Side-chain requirements for a minibinder against a halobacterial universal stress protein

The chosen site on this universal stress protein from Halobacteria poses a problem of mixed chemistry. It is largely helical, and its leucine, isoleucine, valine and tyrosine side chains lie among acidic and small polar residues. A binder must cover the nonpolar surface while compensating the polar groups for any water it displaces. Every structure described here is a computed model, and every gain, loss or lack of change is likewise an estimate, not a measurement.

Target sequence: MQRGLVVVDKTDAHRGLIREAAEHAVGADAELVLFTTMTREEFESNAETLETIGSVENVSYDSDTALDAAANDVREFAADLLPAGVDVDVVARATDDDERADAVLDLASERDCDHVFVLGRRRSPTGKALFGDIAQRIALNFDGYVTLATS

Starting sequence of the 90-residue minibinder: MEQVKELVRKVLSRFGKGVEILEVRREPRPKVTVFKVPIILTDFKGRKENVTVFVVAEPLSEEWFKFKVGPFFRGRPVAPTVIEEKGDLN

A model of the two together, with the target as the first chain:
């Protein structure tokens, strides 16, 4: 592994995923990209909130400030899980849930990631649909290693 | 506005062991009301810091509001905490 991409939401299960990715990065002397998304509706709502506050403070915020906010939240969420010697970048993008897998694959290609870490979940004790739709789509379409964490 | 103060204390409690609210300044806008709430935050190491917290209250009906709490922390943008609850801003 030279550069890993970690698909992040702010849950306890994703803390475990980040820790696992960090251990791999230390062992391989690799870099990490932490990736989070928000829906387009959430992005527009957050951007409008920032604009409203800007009117009170006589400051103009651009729309990318809402993405910066999401990236800052992930960086804070992951801060105690990341060793000091690992080079970590955090990226946030606005994408709807049905496009999220494509956004992961696009970012992995753009950043030359050779490993993707994503949370999968069990759906049935009979083994049908062991992974979420996003994890399955990533595993079928990513040219490299995929780590699926189940909890 | 006791409800706004309670929302600020609730949301900011994850960042420290103490929240002292200095003021609640109401800033009405056409579709929402903004509350500017300067506080003193005592972090978990006991250090005190002046922080301004914003609360944006959007009415959903006569009795229900969507509150967006803390879209900024220490002058940096952060994702706000969204809470929908029954309220009275008067």
């Amino acid at each position: 592994m030279q550069r890993g991409l970690v698909v992040v939401d702010k849950t306890d299960a994703h803390r475990g995923l980040i820790r696992e990715a960090a251990e791999h990065a230390v062992g391989a002397d690799a870099e990490l990209v932490l990736f989070t998304t928000m829906t387009r509706e959430e992005f527009e709502s957050n951007a409008e909130t920032l604009e409203t506050i800007g009117s009170v403070e006589n400051v103009s915020y651009d729309s990318d400030t809402a993405l910066d906010a999401a990236a800052n939240d992930v960086r804070e969420f992951a801060a105690d899980l990341l060793p000091a010697g690992v080079d970590v970048d955090v990226v946030a993008r606005a994408t709807d849930d049905d496009e999220r897998a494509d956004a992961v694959l696009d970012l992995a290609s753009e950043r030359d990631c050779d490993h993707v870490f994503v949370l999968g979940r069990r759906r049935s004790p009979t083994g049908k649909a062991l992974f979420g739709d996003i994890a399955q789509r990533i595993a079928l379409n990513f040219d490299g290693y995929v780590t699926l964490a189940t909890s | 506005m006791e409800q706004v103060k309670e929302l600020v204390r609730k949301v900011l409690s994850r960042f420290g062991k103490g929240v002292e609210i200095l003021e609640v300044r109401r800033e009405p806008r056409p579709k929402v009301t903004v509350f500017k709430v300067p506080i003193i935050l005592t972090d978990f190491k006991g250090r005190k810091e002046n922080v301004t917290v914003f609360v944006v209250a959007e009415p959903l009906s006569e009795e229900w509001f969507k509150f967006k709490v803390g879209p900024f922390f220490r002058g940096r943008p952060v994702a706000p905490t969204v809470i929908e609850e029954k309220g009275d801003l008067n």

In the starting model, the binder's strands lie across the target's helical stretch from Ser45 to Glu57, and a binder loop reaches the target's Asn46 and the helix running from Thr65 to Asp73. Each variant is made from the running best, initially this design, and compared with it. All substitutions are in the binder.

1. Phe72Gly removes a ring on the fifth strand that rests against the target's Leu50, Ile53 and Tyr61. The predicted effect is negative. The variant cannot be placed on the target with confidence, plausibly because glycine leaves this nonpolar patch uncovered and also makes the strand more flexible.

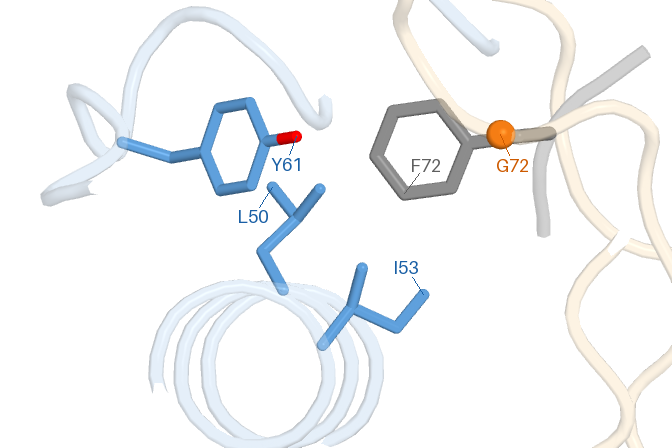
Phe72Gly is shown with the target's Leu50, Ile53 and Tyr61; in the close-ups, the old side chain is gray, the new one orange and target residues blue. Throughout, dashed lines are the polar contacts of just the one model drawn; the discussion ignores those that don't recur across predictions.

2. Ala79Lys alters a loop residue whose backbone hydrogen-bonds to the target's Asp73. Predicted binding is essentially unchanged. The lysine forms a salt bridge with the target's Glu42 and lies against Ala70 and Asp73, but the backbone bond is gone, so gain and loss may cancel.

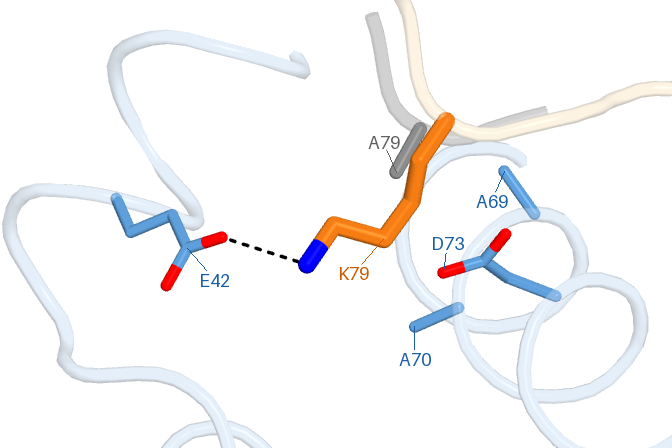
Ala79Lys is shown beside the target's Glu42, Ala69, Ala70 and Asp73.

3. Val34Leu + Lys68Tyr + Pro80Gln changes a third-strand valine touching the target's Val56, a fifth-strand lysine hydrogen-bonded to its Ser45 and Thr49, and a loop proline resting on its Asn46. The combination is predicted to diminish binding. No reliable complex emerges, and the loss cannot be assigned to any one substitution.

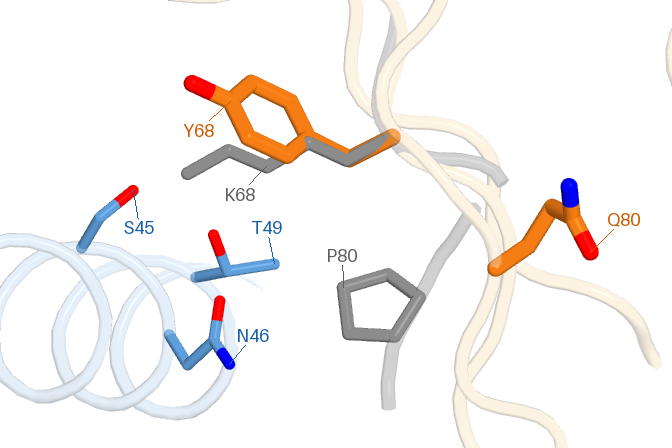
Lys68Tyr and Pro80Gln are superposed on the earlier design's pose, near the target's Ser45, Asn46 and Thr49.

4. Phe72Ile puts a branched aliphatic side chain in place of the ring that meets the target's Leu50, Ile53 and Tyr61. The predicted effect is neutral. Isoleucine reaches the same residues, and the binder's Arg29 adds a contact with the target's Thr52. In this background, suitably shaped nonpolar bulk seems to suffice without aromaticity.

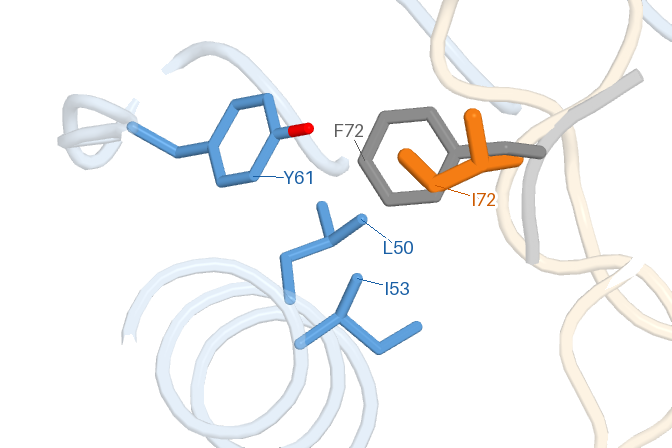
Phe72Ile is shown against the target's Leu50, Ile53 and Tyr61.

5. Phe15Met + Phe72Tyr + Pro80Asp replaces a first-helix residue that grazes the target's Glu76, the ring over its Leu50, Ile53 and Tyr61, and the proline at its Asn46. Here the predicted effect is negative, and the binding mode becomes uncertain. An added carboxylate may be unwelcome near an acidic surface, but the substitutions cannot be separated.

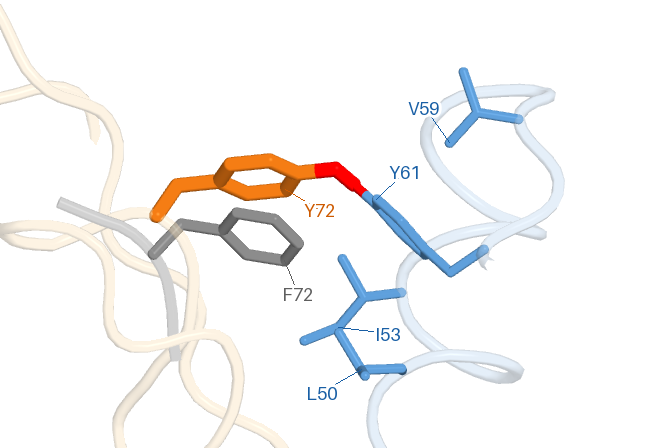
Phe72Tyr is shown among the target's Leu50, Ile53, Val59 and Tyr61.

6. Lys68Tyr + Pro71Phe + Phe72Arg rewrites much of the fifth strand, where the lysine bonds to the target's Ser45 and Thr49, the proline touches Ile53, and the phenylalanine covers Leu50, Ile53 and Tyr61. This variant is predicted to diminish binding. Its position on the target is unresolved; a charge on the nonpolar patch is one possible cause among several.

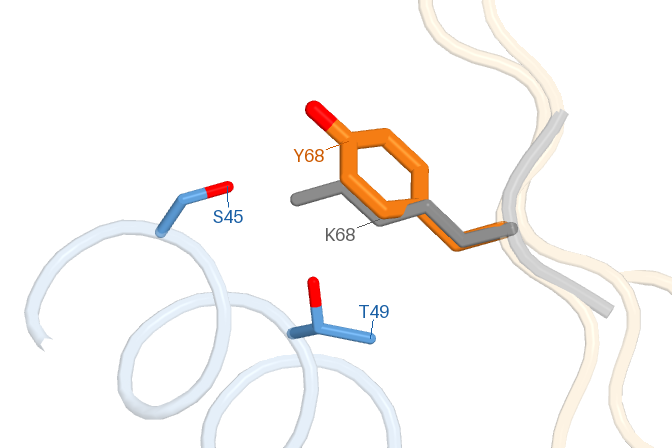
Lys68Tyr is overlaid on the earlier design's pose, beside the target's Ser45 and Thr49.

7. Ala79Ser adds a hydroxyl to the loop residue whose backbone bonds to the target's Asp73. The predicted effect is strongly positive, and the variant becomes the running best. Serine keeps that bond and adds hydrogen bonds to Asp73 and to the backbone of the target's Ala70. The binder's Arg76 and Pro77 gain contacts with the target's Asn72 and Asp68, respectively, while its Phe73 replaces Phe72 against the target's Tyr61. A short hydrogen-bond donor probably seats the loop against the helix in a way that the long lysine does not.

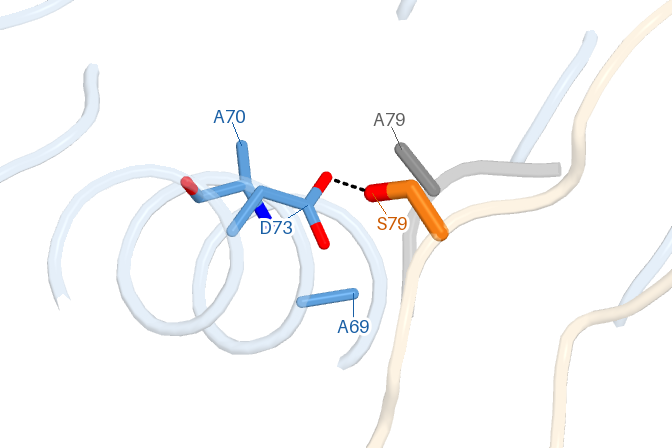
Ala79Ser is shown next to the target's Ala69, Ala70 and Asp73.

8. Gly70Phe places a ring at a fifth-strand position that only brushes the target's Thr49 and Ile53. It is predicted to boost binding and is carried forward with Ser79. The phenylalanine lies against the target's Thr49, Leu50 and Ile53, apparently filling space that glycine leaves empty. The binder's Pro71 gives up its contacts with Leu50 and Ile53, and its Arg14 gains a salt bridge with the target's Asp73.

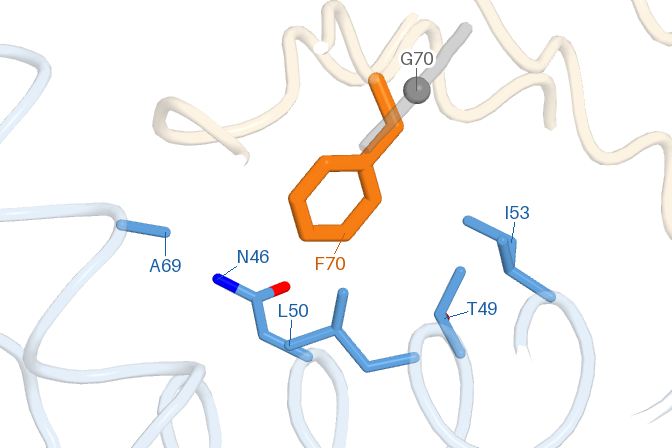
Gly70Phe is shown with the target's Asn46, Thr49, Leu50, Ile53 and Ala69.

9. Lys36Arg + Phe70Glu + Phe72Tyr alters the third-strand lysine paired with the target's Glu57 and the rings that together cover its Thr49, Leu50, Ile53 and Tyr61. The predicted effect of the set is negative. Arginine preserves the salt bridge, and tyrosine hydrogen-bonds to the target's Tyr61 but leaves Leu50. Glutamate loses Thr49 and sets a charge against Leu50 and Ile53, a likely cost, although it is not tested alone.

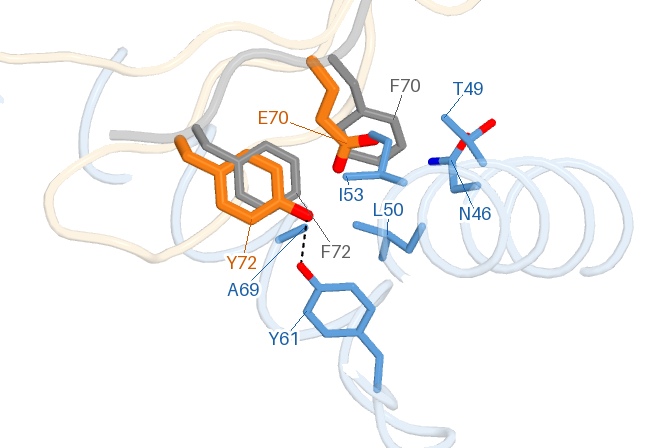
Phe70Glu and Phe72Tyr are shown with target residues including Thr49, Leu50, Ile53 and Tyr61.

10. Phe70Tyr adds a hydroxyl to the ring lying on the target's Thr49, Leu50 and Ile53. The substitution is predicted to diminish binding. The ring keeps these neighbors, and the binder's Phe15 loses touch with the target's Glu76. The contacts offer little explanation, though the hydroxyl may be partly buried without a partner.

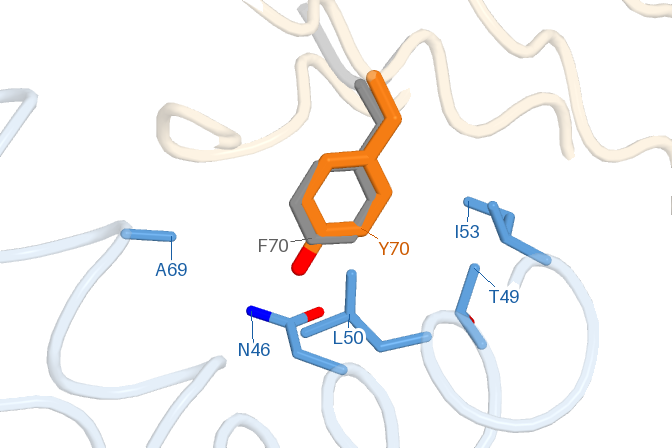
Phe70Tyr is shown with the target's Asn46, Thr49, Leu50, Ile53 and Ala69.

11. Lys66Arg exchanges basic residues at a fifth-strand position that scarcely reaches the target's Ser45. No appreciable change in binding is predicted. The arginine finds no lasting partner, as befits a position at the margin of the interface.

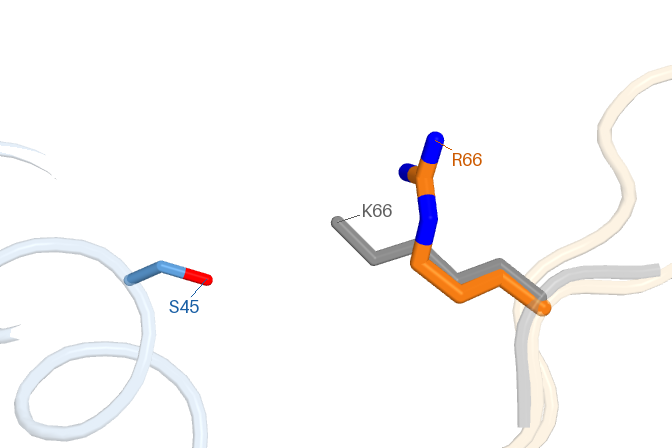
Lys66Arg is shown near the target's Ser45.

12. Asn50Arg adds a charge at a fourth-strand position with no persistent target contact. Its predicted effect is negligible. The arginine also stays clear of the target, and the loss of a salt bridge between the binder's Arg74 and the target's Glu76 carries no evident cost.

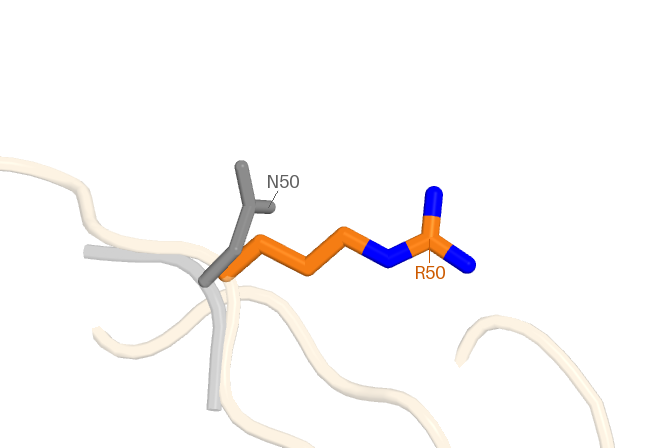
Asn50Arg is shown with no target residue close enough to be drawn.

13. Glu2Arg + Lys68His + Val78Ile changes a first-helix residue away from the interface, the lysine now hydrogen-bonded to the target's Ser45, Asn46 and Thr49, and a loop valine against its Asn72 and Asp73. The predicted effect is positive, and all three substitutions enter the running best. Arg2 remains out of contact, His68 keeps only the packing against Thr49, and Ile78 has the same neighbors as the valine. The binder's Ser79 regains its bond to the backbone of the target's Ala70, which had lapsed. A fuller loop side chain or a more positive net charge could help, but no single substitution can be credited.

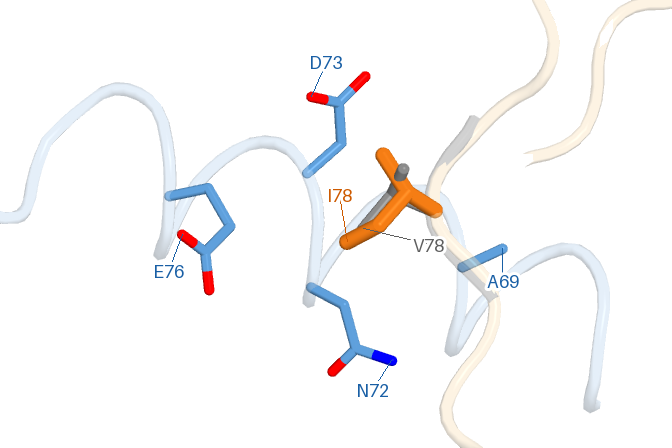
Val78Ile is shown beside the target's Ala69, Asn72, Asp73 and Glu76.

14. Glu27Tyr + Lys36Gln + Ser79Val replaces a second-strand residue on the target's Val56, the lysine paired with its Glu57, and the serine now bonded to the backbone at its Ala69 and Ala70. Together they are predicted to diminish binding greatly. Tyrosine still touches Val56, but glutamine loses Glu57, and valine rests on Ala70 and Asp73 without hydrogen bonds. Losing polar anchors at both ends of the interface could explain the result, though their shares are unknown.

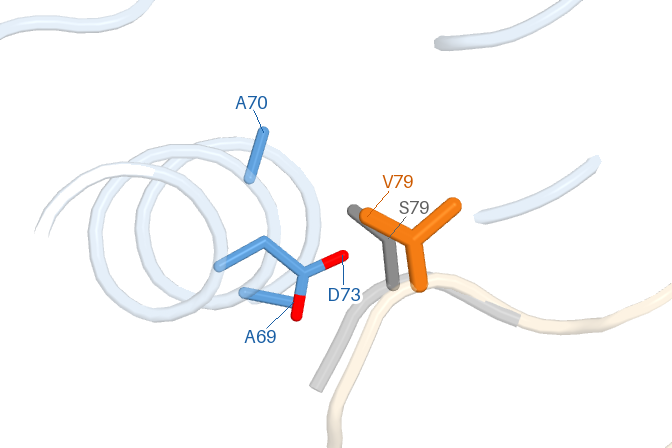
Ser79Val is shown next to the target's Ala69, Ala70 and Asp73.

15. Pro77Val substitutes a loop proline that sits on the target's Ala69 and bonds through its backbone to the target's Asn72. The predicted effect is negative. Valine makes only glancing contact with the target's Leu50, Thr65 and Ala69. The backbone bonds from binder positions 77 and 79 to Asn72 and Ala69 disappear, as does the salt bridge from the binder's Arg14 to the target's Asp73. Proline's ring probably holds the loop in a shape that fits the helix.

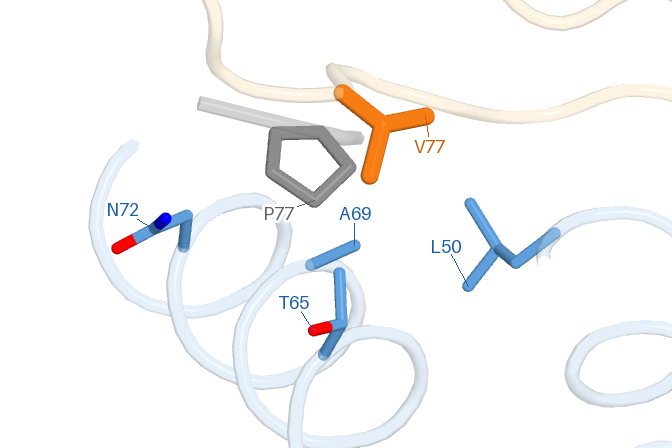
Pro77Val is shown with the target's Leu50, Thr65, Ala69 and Asn72.

16. Pro80Leu replaces the loop proline resting on the target's Asn46. The change is predicted to diminish binding. Leucine reaches more of the target, touching Ala66 and Ala69 as well as Asn46. However, the binder's Pro77 and Ser79 lose their backbone bonds to the target's Asn72 and Ala69, and its Ile78 leaves the target's Asp73. The added packing seems not to repay the disturbance of the loop.

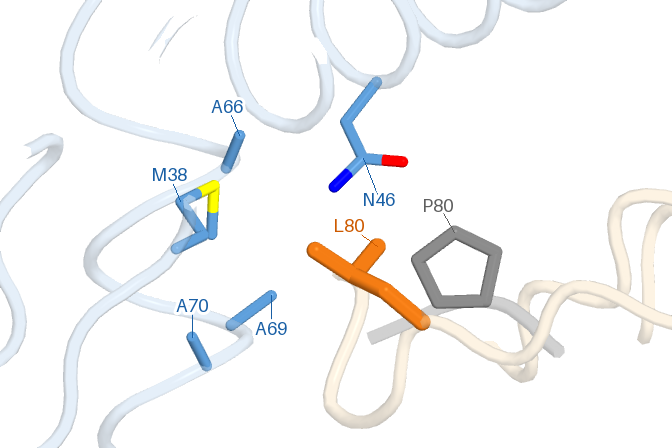
Pro80Leu is shown among the target's Met38, Asn46, Ala66, Ala69 and Ala70.

17. Phe72Leu introduces an aliphatic side chain where the ring now contacts the target's Ile53 and Tyr61. For this variant the predicted effect is negative. Leucine loses Ile53 and hardly reaches Tyr61. Isoleucine kept both, which suggests that shape matters as well as hydrophobicity, although it was tested in an earlier background.

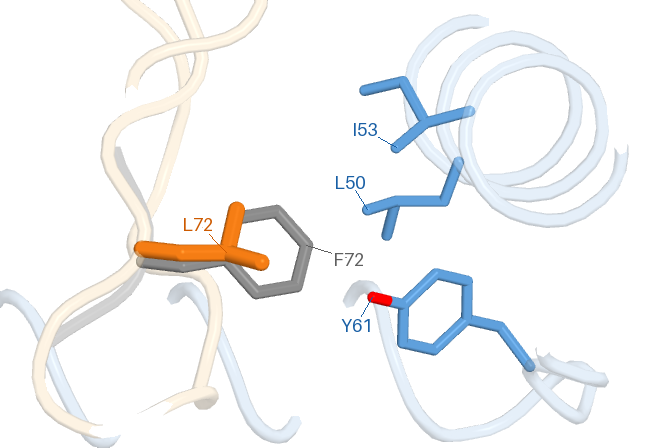
Phe72Leu is shown against the target's Leu50, Ile53 and Tyr61.

18. Pro80His puts an imidazole in place of the proline at the target's Asn46. It is predicted to diminish binding sharply. Histidine hydrogen-bonds to Asn46, and the binder's Arg76 gains a salt bridge with the target's Asp68. Yet the loop contacts lost with leucine are lost again, and the backbone bond to the target's Asn72 shifts from the binder's Pro77 to Ile78. Both replacements point to a conformational role for Pro80, though the contacts do not explain why histidine costs more.

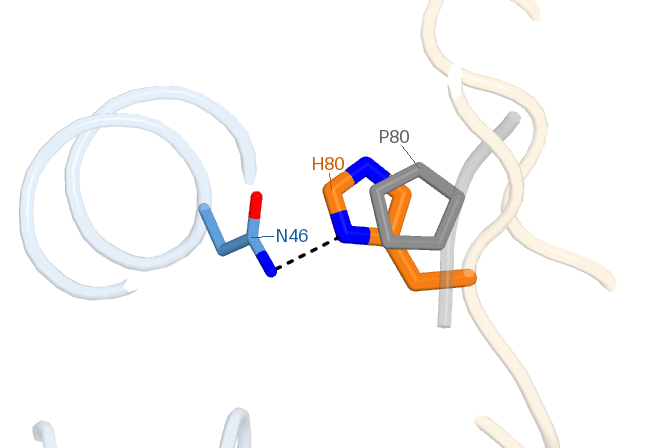
Pro80His is shown beside the target's Asn46.

The best design overall is variant 13, which carries Glu2Arg + Lys68His + Gly70Phe + Val78Ile + Ala79Ser. Its interface is modelled with confidence, and its predicted binding is far better than that of the starting design.

Final sequence: MRQVKELVRKVLSRFGKGVEILEVRREPRPKVTVFKVPIILTDFKGRKENVTVFVVAEPLSEEWFKFHVFPFFRGRPISPTVIEEKGDLN

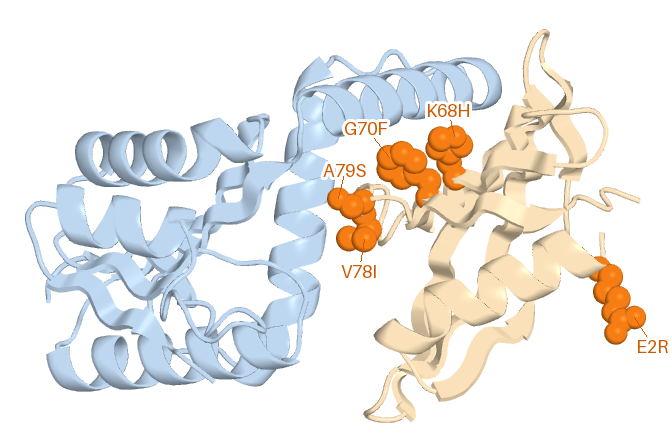
The whole final complex is shown with the target in pale blue, the binder in pale orange and the side chains that differ from the start as orange spheres.

The predictions favor a binder that covers the target's Thr49, Leu50, Ile53 and Tyr61 with closely fitting nonpolar side chains. Phenylalanine is preferred at binder position 70 and also suits position 72, where isoleucine is tolerated in the starting background. The binder's Phe54 and Val56 add to the cover on the target's Ile53. At the edge, the binder's Glu27, Arg29 and Val34 surround the target's Val56, and salt bridges join the binder's Lys36 and Arg14 to the target's Glu57 and Asp73, although none of these is tested alone.

Against the target helix bearing Ala69, Ala70, Asn72 and Asp73, the predictions favor a small hydrogen-bond donor, serine, at binder position 79, flanked by prolines at 77 and 80 and with a branched nonpolar residue at 78. They disfavor a hydroxyl on the ring at 70, and probably a charge there, as well as glycine or leucine at 72. Replacing either loop proline is also disfavored, even when the new side chain offers extra contacts, while arginine at the peripheral positions 50 and 66 brings no predicted benefit.